The target is the DUF3303 domain-containing protein from Desulfobotulus.

Target sequence: MQNIEIIRICAFNEASREEAVIKAREVIETCHNGGEGVAIWTSTDQSTDMLILLKRKGDIPIKSYSMEGLQIADYFSRFGWISHSLWQDIAPMEEKTSG

Starting nanobody (VHH), numbered sequentially along the chain: QVQLVESGGGLVQAGGSLRLSCAASGRTFSDLSLGWFRQAPGKEREFVAVVLALTGRTDYAHSVKGRFTISRDNAKNTVYLQMNSLKPEDTAVYYCAVLDIFSSSGGAKYWGQGTQVTVSS

Predicted structure:
């Protein structure tokens, strides 16, 4: 079972998203493990939108934001509107089928 | 760099209140996200509360939510932790910390020396 923490940024404009992407790459470069478990996605149909995804291991409480996630959401609020949320995949029923 | 000094700890009866203070010196205080952490004997240090620099958003550990309040006074370079309805389980050394997303040490950059809080039943 996989958990992810998502920071969605709806930037004020295209230029703000460009700046946010640059800063997100900088955050990844300064992480202790070179950004392991962090991904940056940009929307292909909304030029102001991007996501920062933090992968969380299965033994992490799914009800709590990470300290890293809280700091990311705070810093990136300078670029636009922030939606900060926790997600868990719904495991398909594969007990009887080989995977 | 940044120096952090906690104060306000002590012995208190269960159900009582204390207010912890953390004075910061060095960098511009308003740029800093600040948190409180605690460590009981034989346990790992745990998160208690945070106040974030830009948004002013606060967050709390589940065990203290509704009882503890973090606040900051940028004019005094001080962050506070108001602790109400204290329980014996809140007994710990309380640490103030500066958080920095760009720190190579993984978030928490500077720690205070701690202040002891003891809650008697």

All structures and outcomes here are computed, not measured, with changes in binding read from how a structure predictor scores each variant's interface.

## Step 1: L54E

What does L54E do by putting a negative charge in place of a leucine in the binder's CDR2?

Prediction: The swap is expected to enhance affinity, and this design becomes the incumbent. The leucine lies against target D74 and Y75, with its backbone hydrogen-bonded to D74. Glutamate keeps both interactions with D74 and trades Y75 for packing and a salt bridge with target R78. That charge pair is the likely source of the gain.

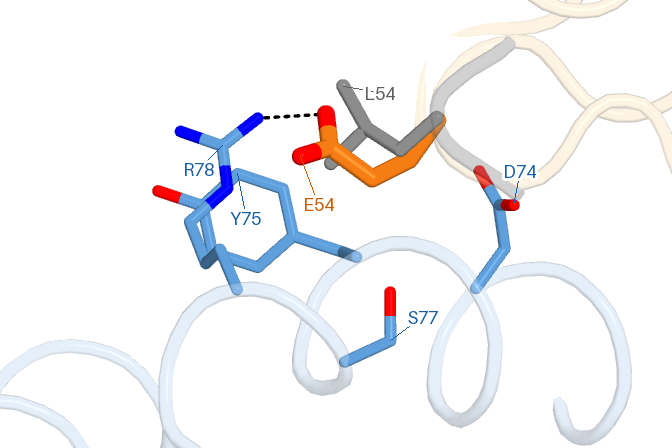
L54E, with the old side chain in gray, the new one in orange, and target D74, Y75, S77 and R78 in blue. These views use one predicted model apiece and draw its polar contacts as dashes; the text goes by what most predictions agree on, which may be fewer bonds.

## Step 2: L52Q

How does the design fare when L52Q turns a nearby CDR2 leucine polar?

Prediction: It is inferior by the score, so L52 stays. Leucine touches target L70 and D74, whereas glutamine keeps D74, leaves L70 and hydrogen-bonds to target S77. The binder shifts and finds new contacts, but its F47 comes off target M67 and its E54 loses hold of D74. A nonpolar side chain facing L70 seems to keep CDR2 seated.

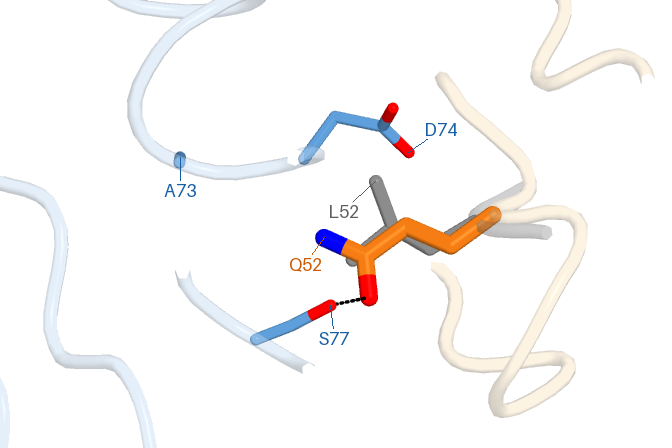
L52Q near target A73, D74 and S77, with the old binder laid onto the new pose.

## Step 3: F102M

In CDR3, what follows when F102M replaces an aromatic ring with a flexible chain?

Prediction: The swap is predicted to be neutral, and the incumbent keeps F102. Both side chains rest on target E26 and V27, with methionine meeting T30 instead of Y75. Binder I101 also trades target Q71 for F76. Another sizeable nonpolar group can apparently stand in for the ring.

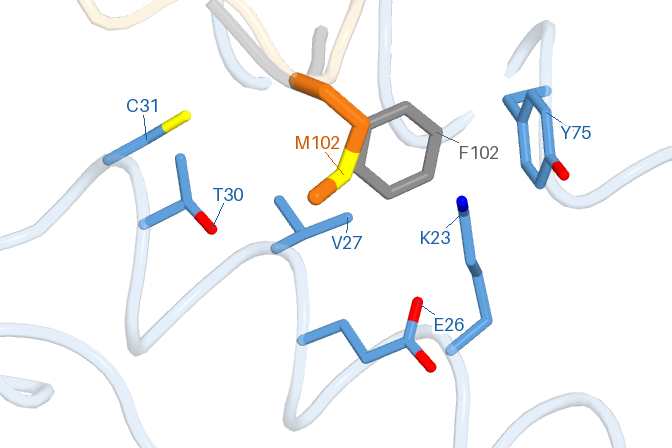
F102M among target K23, E26, V27, T30, C31 and Y75.

## Step 4: E54G

What if E54G removes the side chain from binder position 54 altogether?

Prediction: This is expected to hurt badly, and E54 is retained. Glutamate engages target D74 and R78, but the glycine variant cannot be placed reliably on the target. The missing salt bridge is unlikely to be the whole reason, since the original leucine also lacks it. Lost packing and a looser backbone may both contribute.

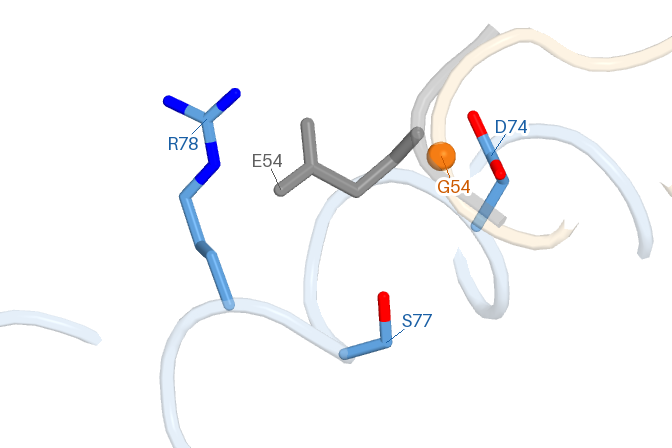
E54G with target D74, S77 and R78.

## Step 5: T55I

Next door in CDR2, what comes of T55I, which keeps a branched side chain but makes it all hydrocarbon?

Prediction: The variant is far inferior by the score and is set aside. Binder T55 sits against target D74 and hydrogen-bonds to it through both backbone and side chain. Isoleucine yields no dependable pose to inspect, but it has no hydroxyl to offer that carboxylate, a plausible cause of the drop.

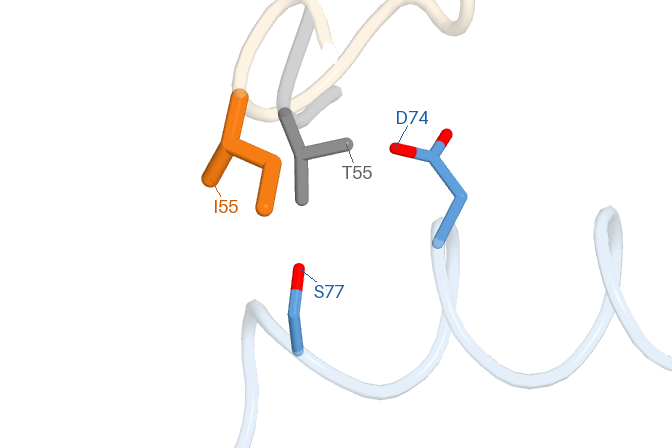
T55I beside target D74 and S77.

## Step 6: G106Q

What happens when G106Q gives a CDR3 glycine a long polar side chain?

Prediction: Affinity is expected to stay about the same, and the incumbent stands. The glycine's backbone hydrogen bond to target H32 disappears, and glutamine finds no lasting partner. That bond therefore seems to contribute little.

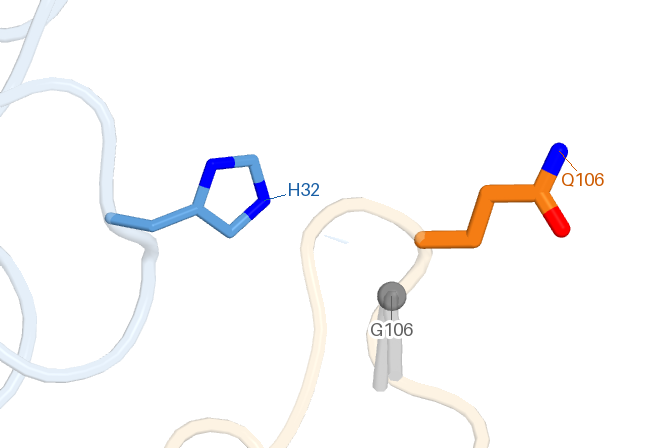
G106Q near target H32.

## Step 7: F102S

How does the complex respond to F102S, which puts a small polar residue in CDR3?

Prediction: The swap is predicted to destabilize the complex and is not kept. Where phenylalanine covers target E26, V27 and Y75, serine only grazes T30. Binder E54 also stops packing against target R78. Since methionine is tolerated here, the likely cost is lost nonpolar bulk.

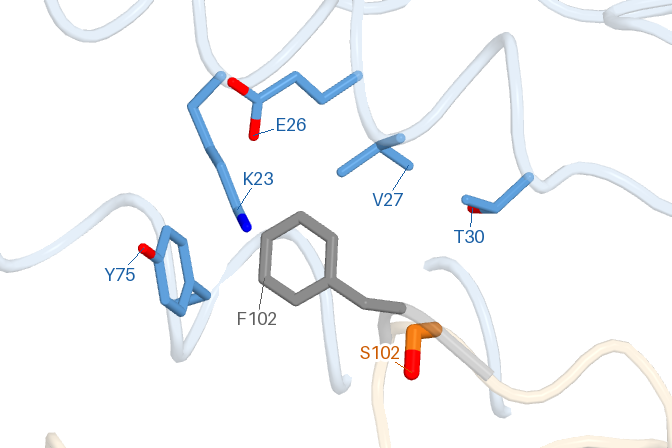
F102S with target K23, E26, V27, T30 and Y75.

## Step 8: F102R

And what of F102R, which makes the same binder position long and positively charged?

Prediction: It is expected to reduce affinity, so F102 remains. One might imagine arginine pairing with target E26, but in the model it lies near the like charge of target K23, and the ring's packing is gone. Size alone appears insufficient, as this patch seems to prefer a nonpolar partner.

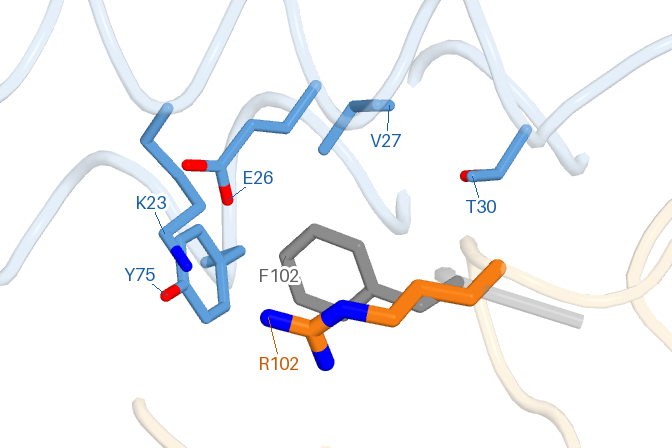
F102R with target K23, E26, V27, T30 and Y75.

## Step 9: G107L

What is the effect of adding a hydrophobic side chain further along CDR3 with G107L?

Prediction: The design is level with the incumbent by the score, and glycine stays. G107 only brushes target Q71, and leucine makes no consistent contact. Hydrophobic bulk presumably earns nothing without a surface to cover.

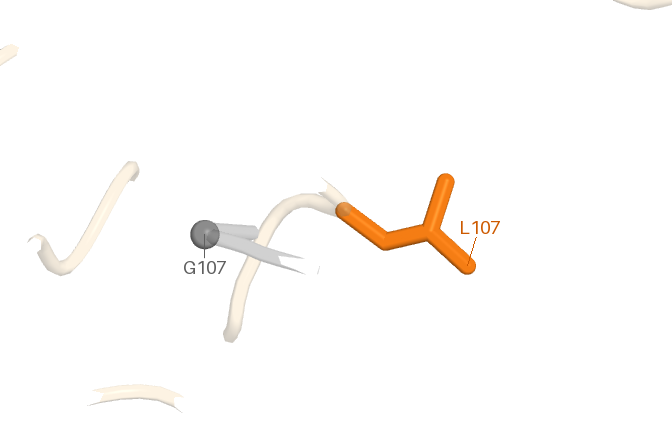
G107L, with the old binder laid onto the new pose and no target residue close enough to be drawn.

## Step 10: S104N

Where does S104N, a change from hydroxyl to amide in CDR3, leave the design?

Prediction: It is expected neither to help nor to hurt, and is not adopted. Serine skims target T30 and H32, and asparagine adds only an equally faint touch on C31. Both appear to sit at the fringe of the interface.

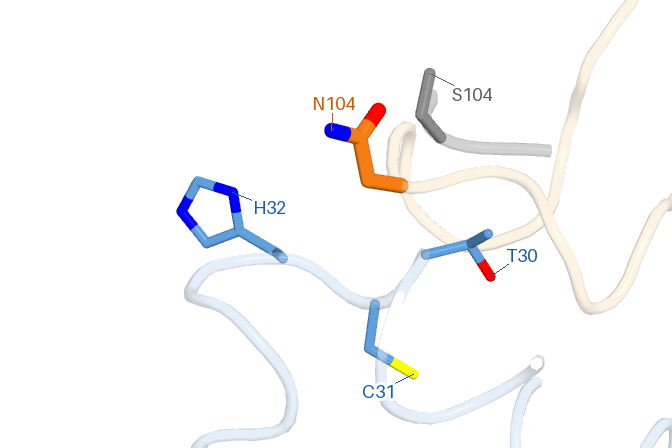
S104N near target T30, C31 and H32.

## Step 11: L99M

What results when L99M exchanges a branched CDR3 side chain for an unbranched one?

Prediction: The effect is predicted to be neutral, leaving L99 in place. Leucine and methionine both nestle against target M67 and Q71. Their similar size and nonpolar character probably let them fill the space equally well.

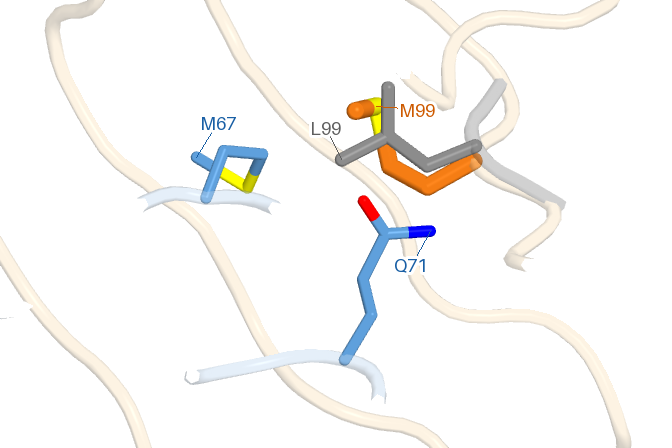
L99M against target M67 and Q71.

## Step 12: D59Y

Back in CDR2, how does D59Y, from a small acid to a large aromatic, compare with the incumbent?

Prediction: It is superior by the score, and the incumbent now carries L54E+D59Y. Aspartate contacts only target L70, while tyrosine spans L70 and Y65. A ring plausibly suits these aliphatic and aromatic neighbours better than a carboxylate, which is costly to shield from water.

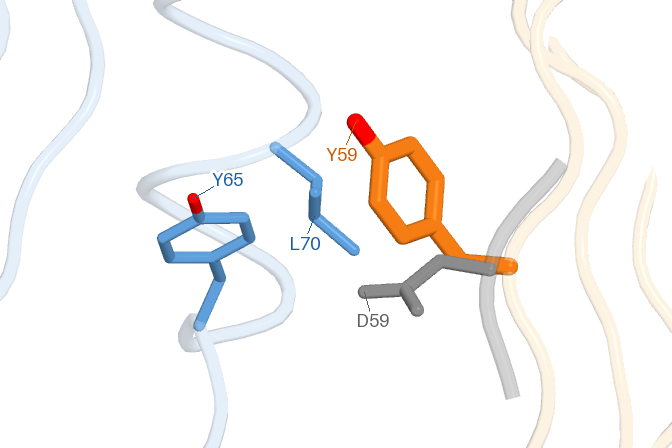
D59Y beside target Y65 and L70.

## Step 13: G107E

What does a negative charge do in CDR3 when G107E introduces it?

Prediction: Expected affinity is essentially unchanged, and the swap is left behind. In this background, neither glycine nor glutamate holds a contact with the target. Together with the leucine result, this suggests that binder position 107 has little part in recognition.

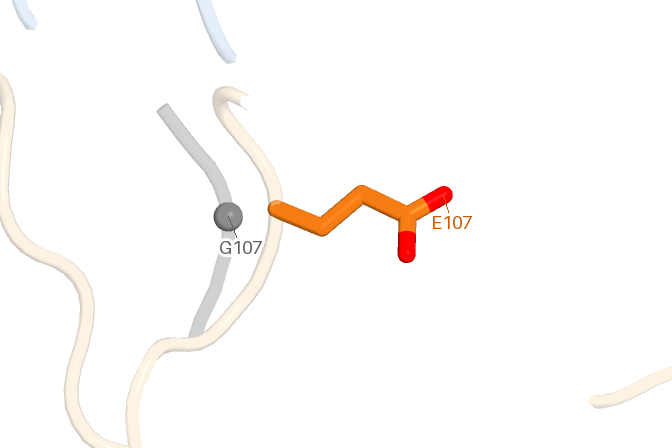
G107E, with no target residue near enough to be shown.

## Step 14: L99V

How does L99V play out, keeping this CDR3 residue nonpolar but one carbon shorter?

Prediction: The swap is predicted to be strongly deleterious, and L99 stays. Valine still meets target M67 and Q71, while binder I101 gains a backbone hydrogen bond to Q71 and loses contact with target Y75. These changes do not readily explain so large a fall. Valine's shorter reach or its branching next to the backbone might disturb the loop in a way that leucine and methionine do not.

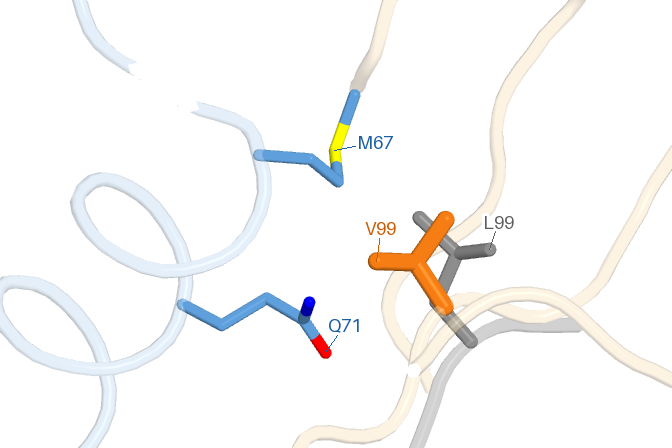
L99V against target M67 and Q71.

## Step 15: E54D

What should we expect from E54D, which preserves the CDR2 charge on a shorter side chain?

Prediction: It is predicted to destabilize the complex severely, so the incumbent keeps E54. Glutamate contacts target D74 and pairs with R78, whereas aspartate gives no trustworthy binding pose. Negative charge alone is evidently not enough. Aspartate may be too short to pair well with R78 and too polar to pack as the original leucine does.

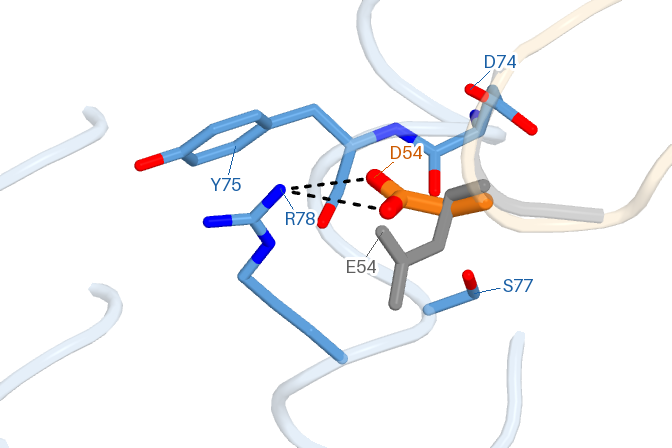
E54D with target D74, Y75, S77 and R78.

## Step 16: S105Y

What happens when S105Y replaces a small CDR3 residue with an aromatic one?

Prediction: The swap is predicted to be beneficial and joins the incumbent. Serine has no stable partner, but tyrosine reaches target V27, T30, C31 and E68. Nearby, binder I101 gains a backbone hydrogen bond to target T30 while losing Y75, and binder F102 adds contact with target K23. The ring probably helps by covering unused surface, perhaps aided by these adjustments in the loop.

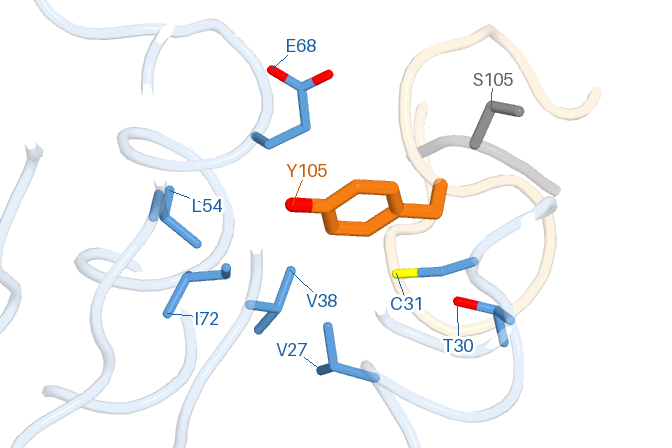
S105Y among the target's V27, T30, C31, V38, L54, E68 and I72.

## Step 17: T55F

How does an aromatic ring fare in CDR2 when T55F puts it in place of threonine?

Prediction: It is expected to reduce affinity sharply, and T55 is kept. As with isoleucine, no convincing pose emerges. Both replacements are larger than threonine and lack the hydroxyl that bonds to target D74, so the lost hydrogen bond, crowding or both could be responsible.

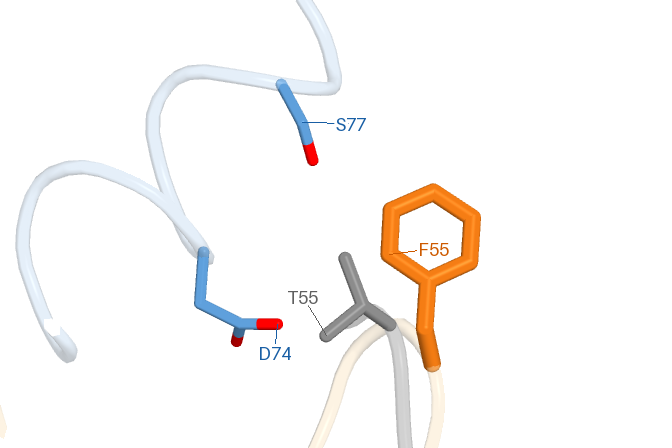
T55F beside target D74 and S77.

## What the target asks of a binder

The best design overall is L54E+D59Y+S105Y. It is far superior to the start by the score, although its interface is predicted with only moderate confidence.

Final sequence: QVQLVESGGGLVQAGGSLRLSCAASGRTFSDLSLGWFRQAPGKEREFVAVVLAETGRTYYAHSVKGRFTISRDNAKNTVYLQMNSLKPEDTAVYYCAVLDIFSSYGGAKYWGQGTQVTVSS

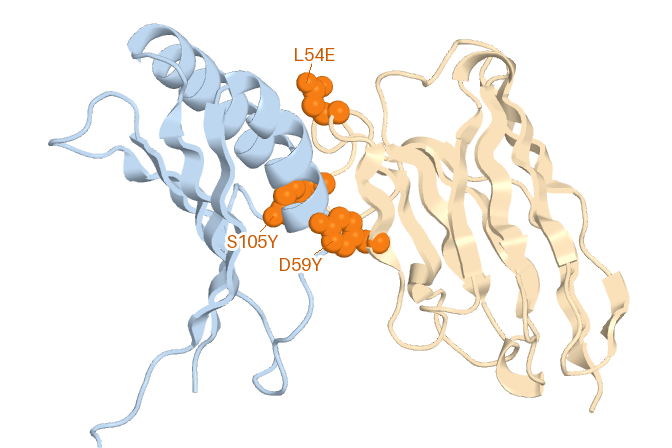
The whole final complex, with the target in pale blue, the binder in pale orange and the side chains of L54E+D59Y+S105Y as orange spheres.

The predictions favor a CDR2 built around target D74, which takes hydrogen bonds from the backbones of binder A53, E54 and T55 and from the T55 hydroxyl. They favor glutamate at 54 to reach target R78, leucine at 52 against target L70, and tyrosine at 59 across target Y65 and L70.

In CDR3 they favor substantial nonpolar or aromatic side chains: leucine or methionine at 99 on target M67 and Q71, phenylalanine or methionine at 102 on target E26 and V27, and tyrosine at 105 by target T30 and C31. Binder I101 contacts target V27, T30, Q71 and I72, and binder F47 and V50 rest on target M67, though no swap tests these three.

The predictions argue most strongly against glycine or aspartate at binder position 54, bulky hydrophobic residues at 55 and valine at 99. They also disfavor glutamine at 52 and serine or arginine at 102. The swaps tried at 104, 106 and 107 make little difference, while each predicted gain comes with a side chain that reaches a new, chemically suitable partner on the target.